# Editing a nanobody against a Flavobacterium LprI family protein

The target is a lysozyme inhibitor LprI family protein from Flavobacterium, or possibly one domain of it.

Target sequence: MSAQTQAEMNKSAYEDFKKADAELNRYYKKIIDVLDVNEKQLMVKAQKDWLKFRDSHCNFEIEQYKGGSISPLIFSTCLTERTNARIEDFKTILQDMNK

Starting nanobody, numbered sequentially along the chain: QVQLQESGGGLVQAGGSLRLSCAASGREIYIYDMGWYRQAPGKERELVATITSVGFTDYADSVRGRFTIARDNAKNTVYLQMNSLNPEDTAVYYCNAEAYDFDEGRRQDYWGQGTQVTVSS

Predicted complex (target, then binder):
Amino acid sequence: MSAQTQAEMNKSAYEDFKKADAELNRYYKKIIDVLDVNEKQLMVKAQKDWLKFRDSHCNFEIEQYKGGSISPLIFSTCLTERTNARIEDFKTILQDMNK
Amino acid sequence: QVQLQESGGGLVQAGGSLRLSCAASGREIYIYDMGWYRQAPGKERELVATITSVGFTDYADSVRGRFTIARDNAKNTVYLQMNSLNPEDTAVYYCNAEAYDFDEGRRQDYWGQGTQVTVSS
């Protein structure tokens, strides 16, 4: 396998984030479809707040790399890591709902 | 809901430059994937440039190297810098915002009213 360029690695990391984001939204849809009105309002607020946290946290993580060609890679990787953690939260929620 | 308002269009000579602005209100744009589209008379609306919520950009082949999309989340505004304009760039330019709507559980699009760009030869 030939080595990837920085630009190719940055793009690949972004595509991985897009896949994780789509998967998270798929789980989110499953959850909100079975919630009552009050529960849905709470989940909607939680998810909006989580999104702000995700972005703020990842902007903090890349601050020391600002201006470098690796900065987009680190940012996309951070977004993916936060998103995968949230997917696990949603899997637990769905498992508990099925009990 | 987000409302989008384009500005900066006008008449310009071929080879000239314009900068379009898309000001958003109602919600902060940092969560939206933003884009510019254009529609010439008698033609279908076409994608010109996109910028994701996280800052990655892409361009139509016809404008790559001449146009630059940028976002300024603090000003709640997206820009399109258009250089080396030619008559084929004449169109109404529309701003678009797309994001996952957590209230509805699906992706949603929002559009501005458009701004006219006319490039004379």

No experiments stand behind these structures and outcomes; all are predictions.

## CDR3 and the surface around target Y28

Q: Are the binder edits F102->Y and G105->K together likely to strengthen binding?

A: No, they probably weaken it, so the starting design remains the current lead. Binder Y102 gains a hydrogen bond to target N25 but gives up the phenylalanine's contact with target L51. Binder K105 reaches target I32 and forms a salt bridge with target D33. Elsewhere, binder I31 leaves target L51 and binder V54 leaves target L79. The new polar contacts may not repay the lost hydrophobic ones, though neither edit can be blamed alone.

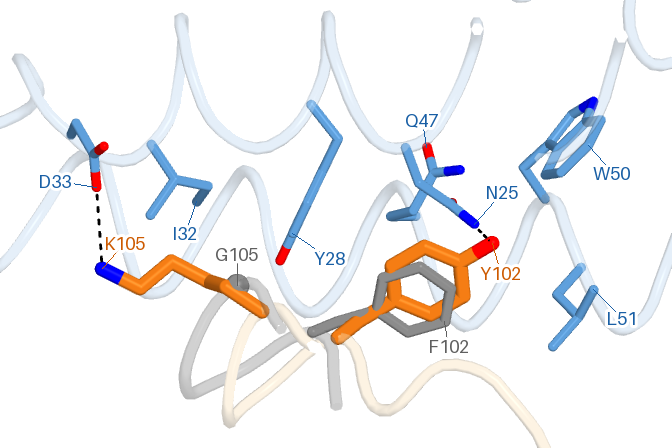
F102->Y and G105->K near target N25, Y28, I32 and D33, with old side chains gray, new ones orange and target residues blue. In every panel, a dashed line is a polar contact in that particular model; the description keeps to bonds found in a majority of the models.

Q: Should the Y100->R variant bind worse than the current lead?

A: Yes, it is predicted to bind far worse. Binder Y100 lies against target N25 and Y28, whereas the arginine variant cannot be placed reliably on the target. A flat aromatic ring may suit this patch better than a flexible, charged chain.

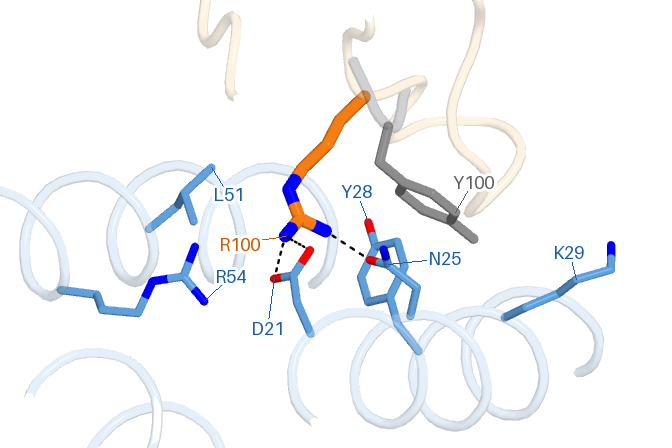
Y100->R near target D21, N25 and Y28.

Q: Do Y100->S and F102->M leave binding unchanged?

A: No, predicted binding falls sharply. The variant removes both binder rings that rest on target Y28, and no dependable binding arrangement emerges. Serine is probably too short to replace tyrosine's packing, but its effect cannot be separated from methionine's.

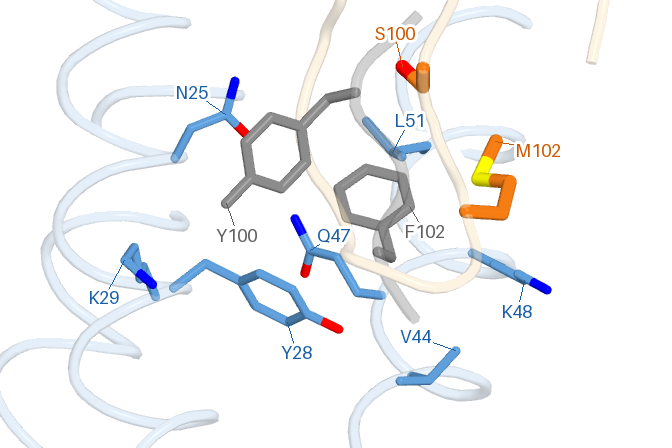
Y100->S and F102->M near target N25, Y28, Q47 and L51.

Q: Is F102->S alone likely to strengthen binding?

A: No, it probably weakens it greatly. Binder F102 contacts target Y28, Q47 and L51, and its backbone hydrogen bonds to that tyrosine. With serine, the binder's placement becomes uncertain. Serine could offer the same backbone bond, which suggests that hydrophobic bulk is what is missing.

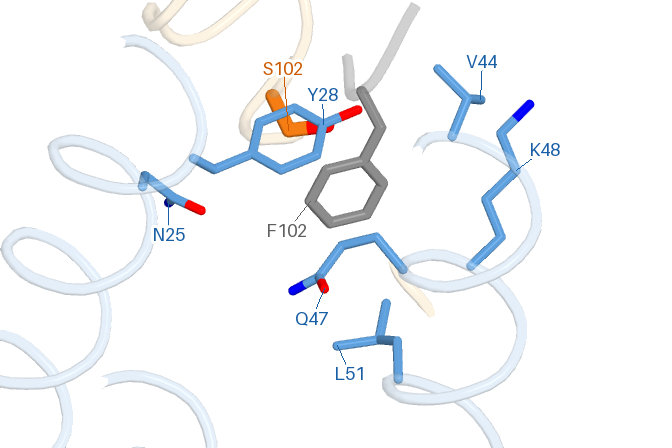
F102->S, laid onto the earlier design's pose, near target Y28, Q47 and L51.

Q: Would you expect Y100->R with D103->Y to bind worse than the current lead?

A: Yes, far worse in the prediction. Binder R100 hydrogen bonds to target N25 but does not cover target Y28. Binder Y103 lies along target K40, Q41 and V44, losing aspartate's backbone bond to target K40 and salt bridge with target K48. Since Y100->R alone is similarly damaging, it is the likelier cause.

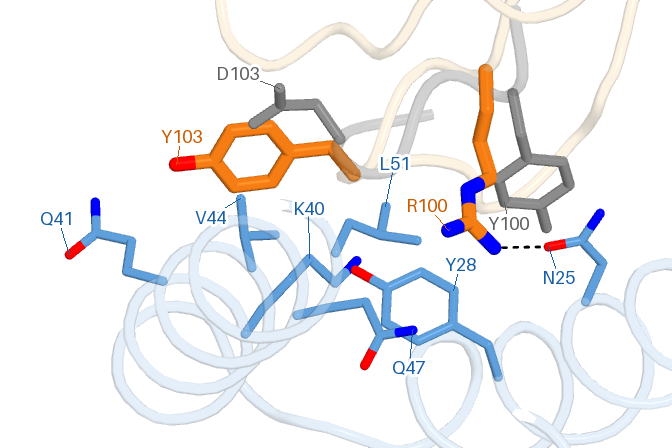
Y100->R and D103->Y near target N25, Y28, K40, Q41 and V44.

Q: Does F102->L leave binding unchanged?

A: No, predicted binding goes up, and this variant becomes the current lead. Leucine keeps the backbone bond and the contacts with target Y28, Q47 and L51, and adds target K48. In CDR1, binder E28 now touches target V44 and forms a salt bridge with target K48, whose close approach to the like-charged binder R27 disappears. Binder Y30 replaces binder I31 against target L51. A smaller, still hydrophobic side chain may let both loops settle more comfortably.

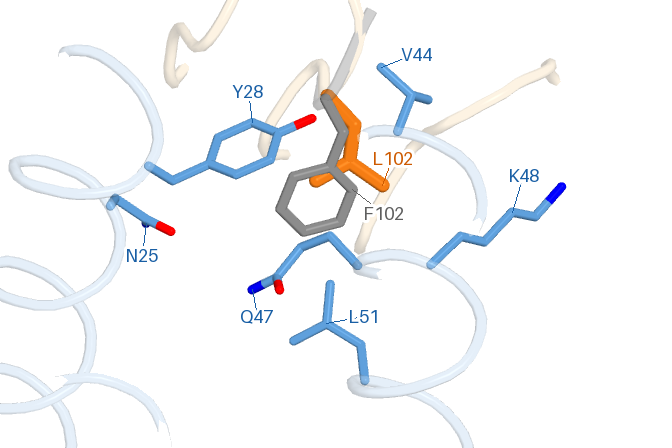
F102->L near target Y28, Q47, K48 and L51.

Q: Are L102->F and G105->W likely to strengthen binding?

A: No, they probably weaken it substantially. Binder W105 presses against target Y28, K29 and I32, which glycine only grazes, and the binder shifts. The contacts just gained by binder E28 and Y30 vanish. Restoring phenylalanine undoes a favorable edit, and the size of the drop suggests that tryptophan's bulk adds a further cost.

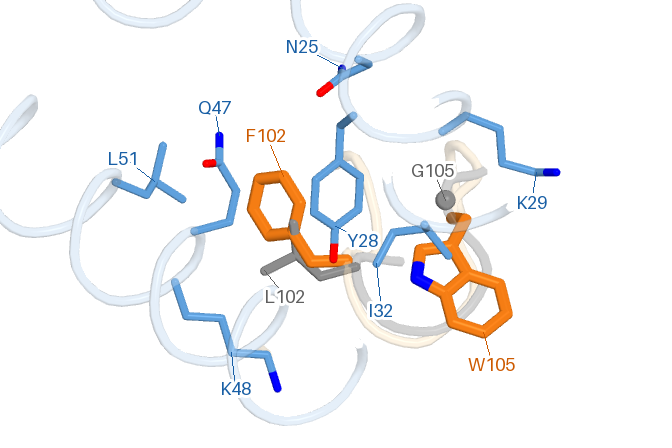
L102->F and G105->W near target Y28, K29, I32 and K48.

## CDR2 and its partner loops, from target Y14 to V44

Q: Should the variant with S53->L and R106->E bind worse than the current lead?

A: No, it is expected to bind better, and both edits carry forward. Binder S53 scarcely reaches the target, while leucine packs against target Y14 and F17, aromatic partners suited to a nonpolar side chain. Binder E106 only brushes target K29, though its charge may suit that lysine better than arginine's. Binder Y30 also gains a hydrogen bond to target R54. Either edit, or both, could account for the gain.

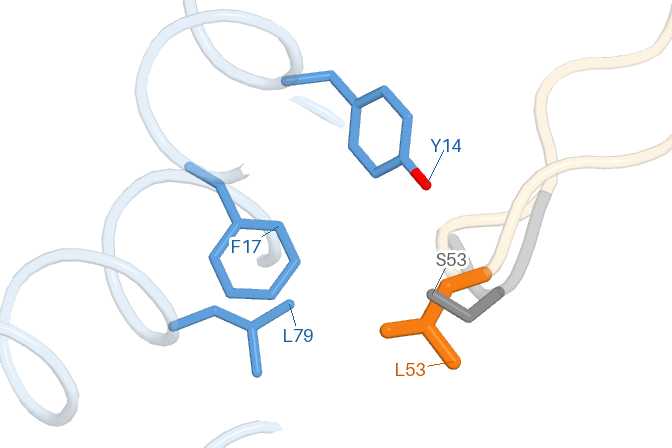
S53->L near target Y14, F17 and L79.

Q: Do Y32->M and L102->I leave binding unchanged?

A: No, predicted binding goes down. Binder Y32 hydrogen bonds to target D21 and N25; methionine loses both bonds and lies against target F17 and K18. Binder I102 retains leucine's contacts and adds target V44, while binder F56 leaves target K11 and Y14. The missing hydrogen bonds are a plausible cause, despite a new salt bridge from binder D33 to target K18, but neither edit is tested alone.

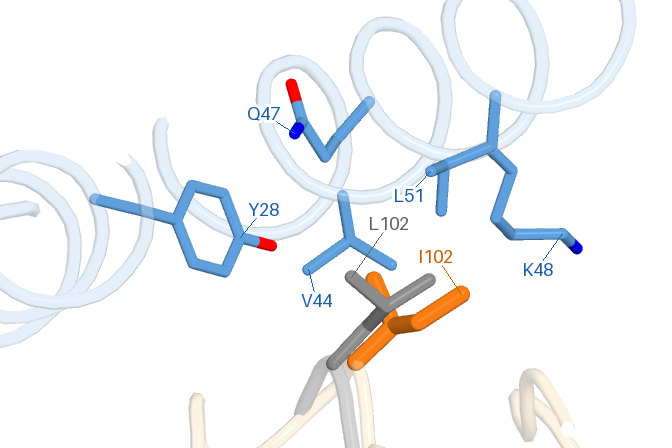
L102->I near target Y28, V44, Q47, K48 and L51.

Q: Is D103->E likely to strengthen binding?

A: No, it is probably neutral, and the current lead stays. Glutamate's extra length reaches target V44, apparently to little effect. The hydrogen bond to target K40 involves the backbone and survives the exchange.

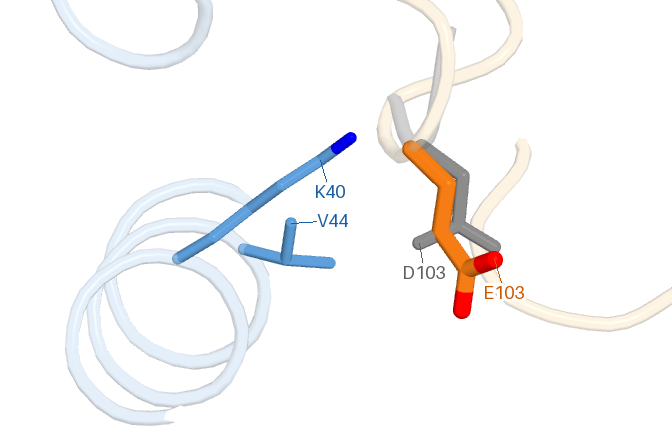
D103->E near target K40 and V44.

Q: Would you expect T52->F with D103->Y to bind worse than the current lead?

A: No, it is predicted to bind better and becomes the current lead. Binder F52 meets target Y14, as threonine does, but offers a broad aromatic face. Binder Y103 keeps the backbone bond to target K40 and also packs against that lysine. Binder D33 gains contact with target Y14, and binder V54 with target P72. Fuller packing at both ends of the interface may explain the gain, which belongs to the pair.

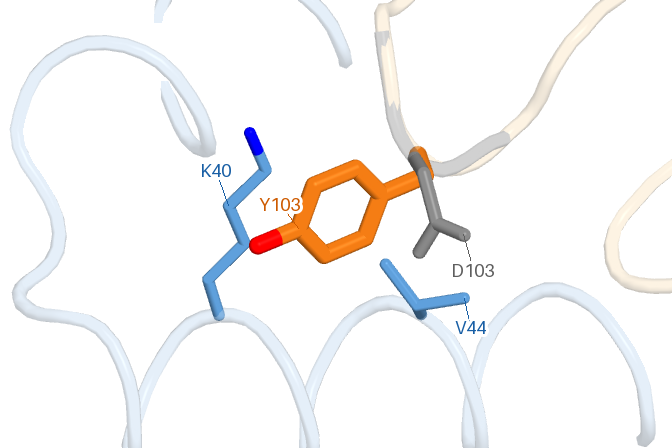
D103->Y near target K40 and V44.

## CDR1 and CDR2 around target D55, Y14 and P72

Q: Do Y30->F and F52->L leave binding unchanged?

A: No, computed binding declines. Binder F30 still rests on target L51 and D55 but has no hydroxyl to hydrogen bond with the aspartate. Binder L52 still touches target Y14, while binder V54 and F56 lose some of their packing. The lost hydroxyl, the lost ring or both may be responsible.

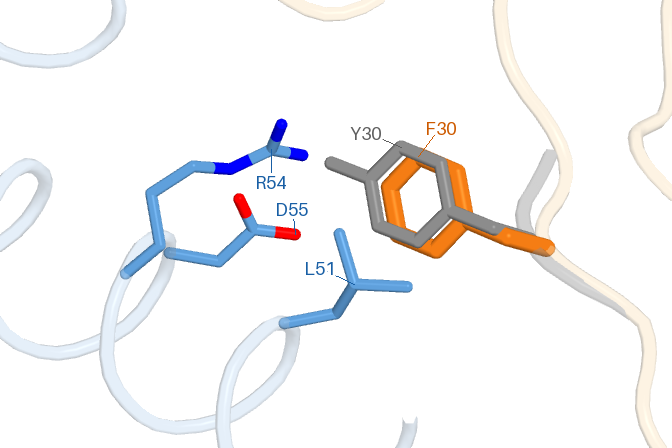
Y30->F near target L51, R54 and D55.

Q: Is F56->L likely to strengthen binding?

A: No, it is probably neutral and is not kept. Binder L56 holds on to target P72 and trades target K11 and Y14 for target N10. Binder V54 leaves target P72, while binder D33 gains a salt bridge with target K18. The ring at binder position 56 thus appears dispensable.

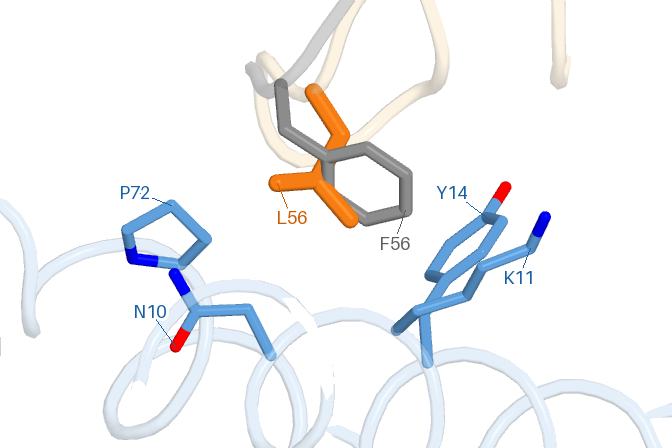
F56->L near target N10, K11, Y14 and P72.

Q: Should the variant with Y30->W and D33->G bind worse than the current lead?

A: Yes, weaker binding is predicted. Binder W30 adds contact with target K52 but loses the hydrogen bond to target D55. Glycine removes binder D33's hydrogen bond and packing with target Y14, and binder L53 comes away from target Y14 and F17. Each edit removes a directional interaction that the larger ring seemingly cannot replace.

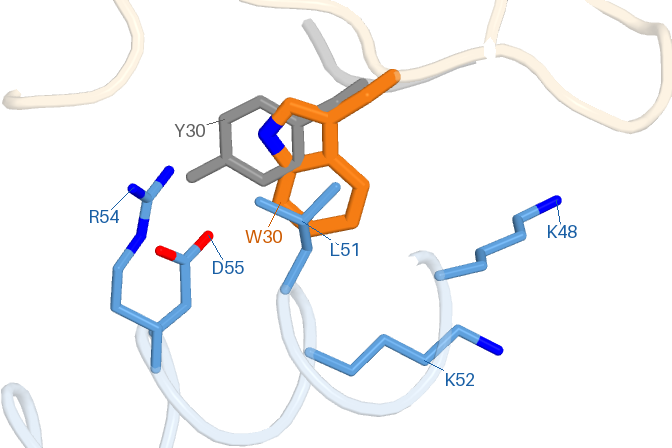
Y30->W near target L51, K52 and D55.

Q: Do Y32->W and D33->Y leave binding unchanged?

A: No, predicted binding drops steeply. Binder W32 lies against target F17 and loses the hydrogen bond to target D21, while binder Y33 only skims target Y14. The binder shifts, taking its L53 and V54 off target Y14. Two enlarged neighbors may be too bulky for a site where the original residues make well-placed hydrogen bonds.

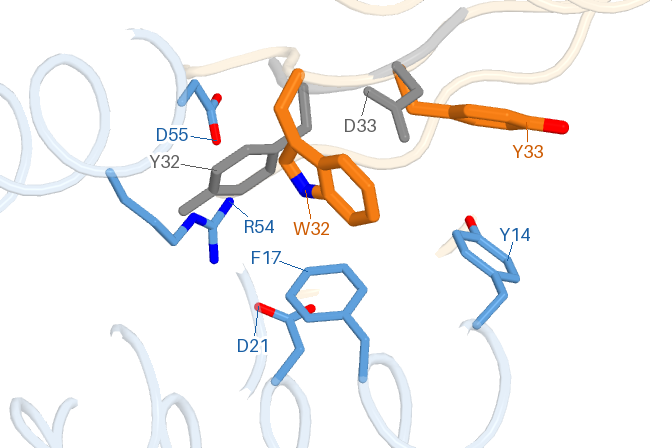
Y32->W and D33->Y, with the old binder laid onto the new pose, near target Y14, F17 and D21.

Q: Are F52->Y and F56->Q likely to strengthen binding?

A: No, they are probably neutral, so the current lead stands. Binder Y52 keeps a ring against target Y14. Binder Q56 loses that tyrosine but retains target K11 and P72. Salt bridges appear from binder D33 to target K18 and from binder D58 to target K11, with no net predicted benefit, perhaps because water competes for these charges.

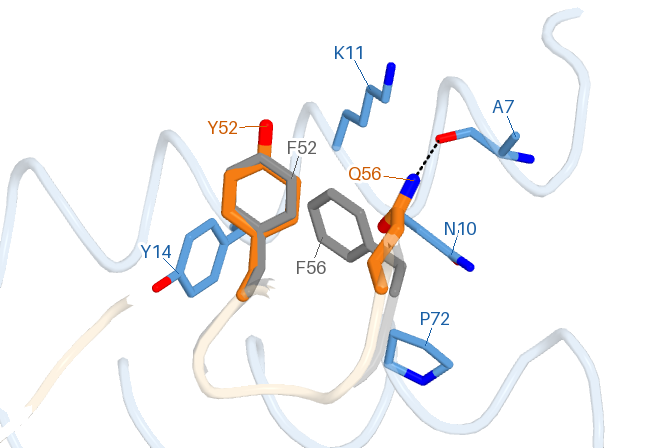
F52->Y and F56->Q near target K11, Y14 and P72.

## Loop contacts near target V44, I32 and F75

Q: Would you expect the E28->V variant to bind worse than the current lead?

A: No, it is predicted to bind about the same, and the edit is not adopted. Both side chains touch target V44. In the current lead, binder E28 no longer shows its earlier salt bridge with target K48, which may be why its charge is expendable.

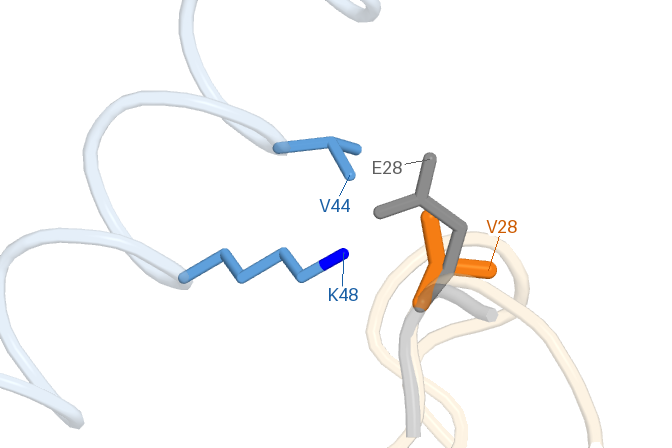
E28->V near target V44 and K48.

Q: Do F52->I and G105->K leave binding unchanged?

A: No, predicted binding is much weaker, and the modelled complex is too uncertain to show new contacts. Isoleucine removes a ring facing target Y14, and lysine puts a long, positive chain near target Y28, K29 and I32. Every variant replacing binder G105 fares worse, hinting at limited room, though each also carries a second edit.

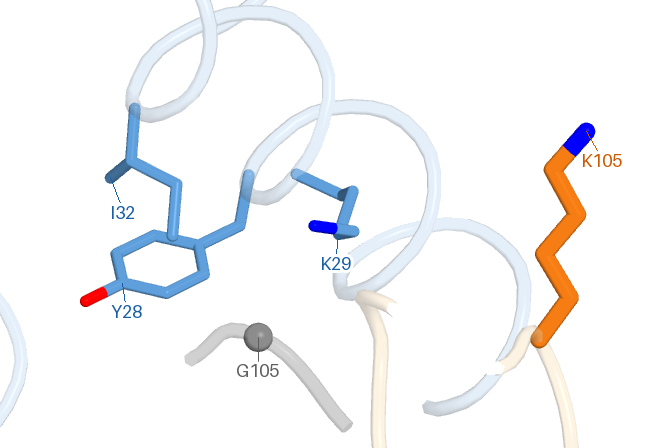
G105->K, laid onto the earlier design's pose, near target Y28, K29 and I32.

Q: Is V54->F likely to strengthen binding?

A: No, it probably weakens it. Binder V54 sits among target Y14, P72 and F75. Phenylalanine loses the proline contact, and nearby binder F56 leaves target K11 and Y14. Similar losses are tolerated with F56->L, so contacts alone do not explain the result; the ring may simply be too large here.

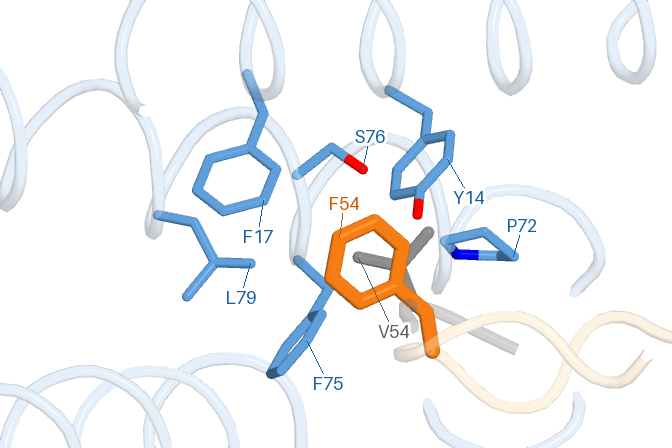
V54->F near target Y14, P72 and F75.

## The whole interface

The best design carries T52->F, S53->L, F102->L, D103->Y and R106->E. It is predicted to bind far better than the starting nanobody, with a confidently modelled interface.

Final sequence: QVQLQESGGGLVQAGGSLRLSCAASGREIYIYDMGWYRQAPGKERELVATIFLVGFTDYADSVRGRFTIARDNAKNTVYLQMNSLNPEDTAVYYCNAEAYDLYEGERQDYWGQGTQVTVSS

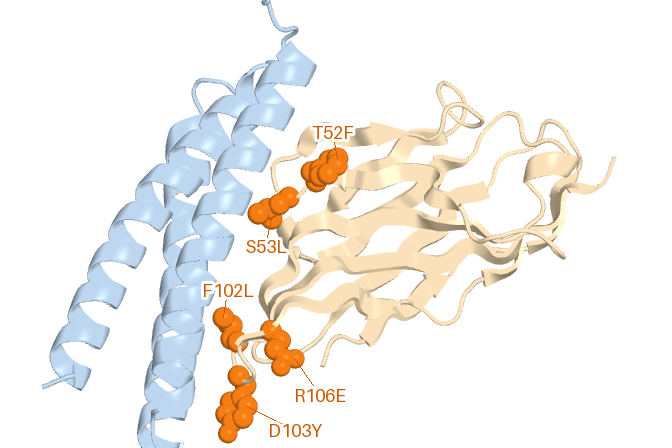
The final complex, with the target pale blue, the binder pale orange and side chains that differ from the start as orange spheres.

Around target Y28 and L51, the predictions favor tyrosine at binder position 100 and a medium-sized hydrophobic residue, leucine, at 102. Single edits support both choices.

Around target Y14, they favor a nonpolar CDR2 cluster: an aromatic ring at binder position 52, leucine at 53 and compact valine at 54. They also favor keeping the CDR1 hydrogen bonds from binder Y30, Y32 and D33 to target D55, D21 and Y14, respectively. Apart from the valine, these preferences rest on paired edits, as do those for binder Y103 and E106. Binder positions 28 and 56 tolerate the replacements tried.

The predictions argue against arginine at binder position 100, serine at 102 and phenylalanine at 54. With less certainty about the individual edits, they also argue against large side chains at binder position 105 and against trading the CDR1 hydrogen bonds for bulk.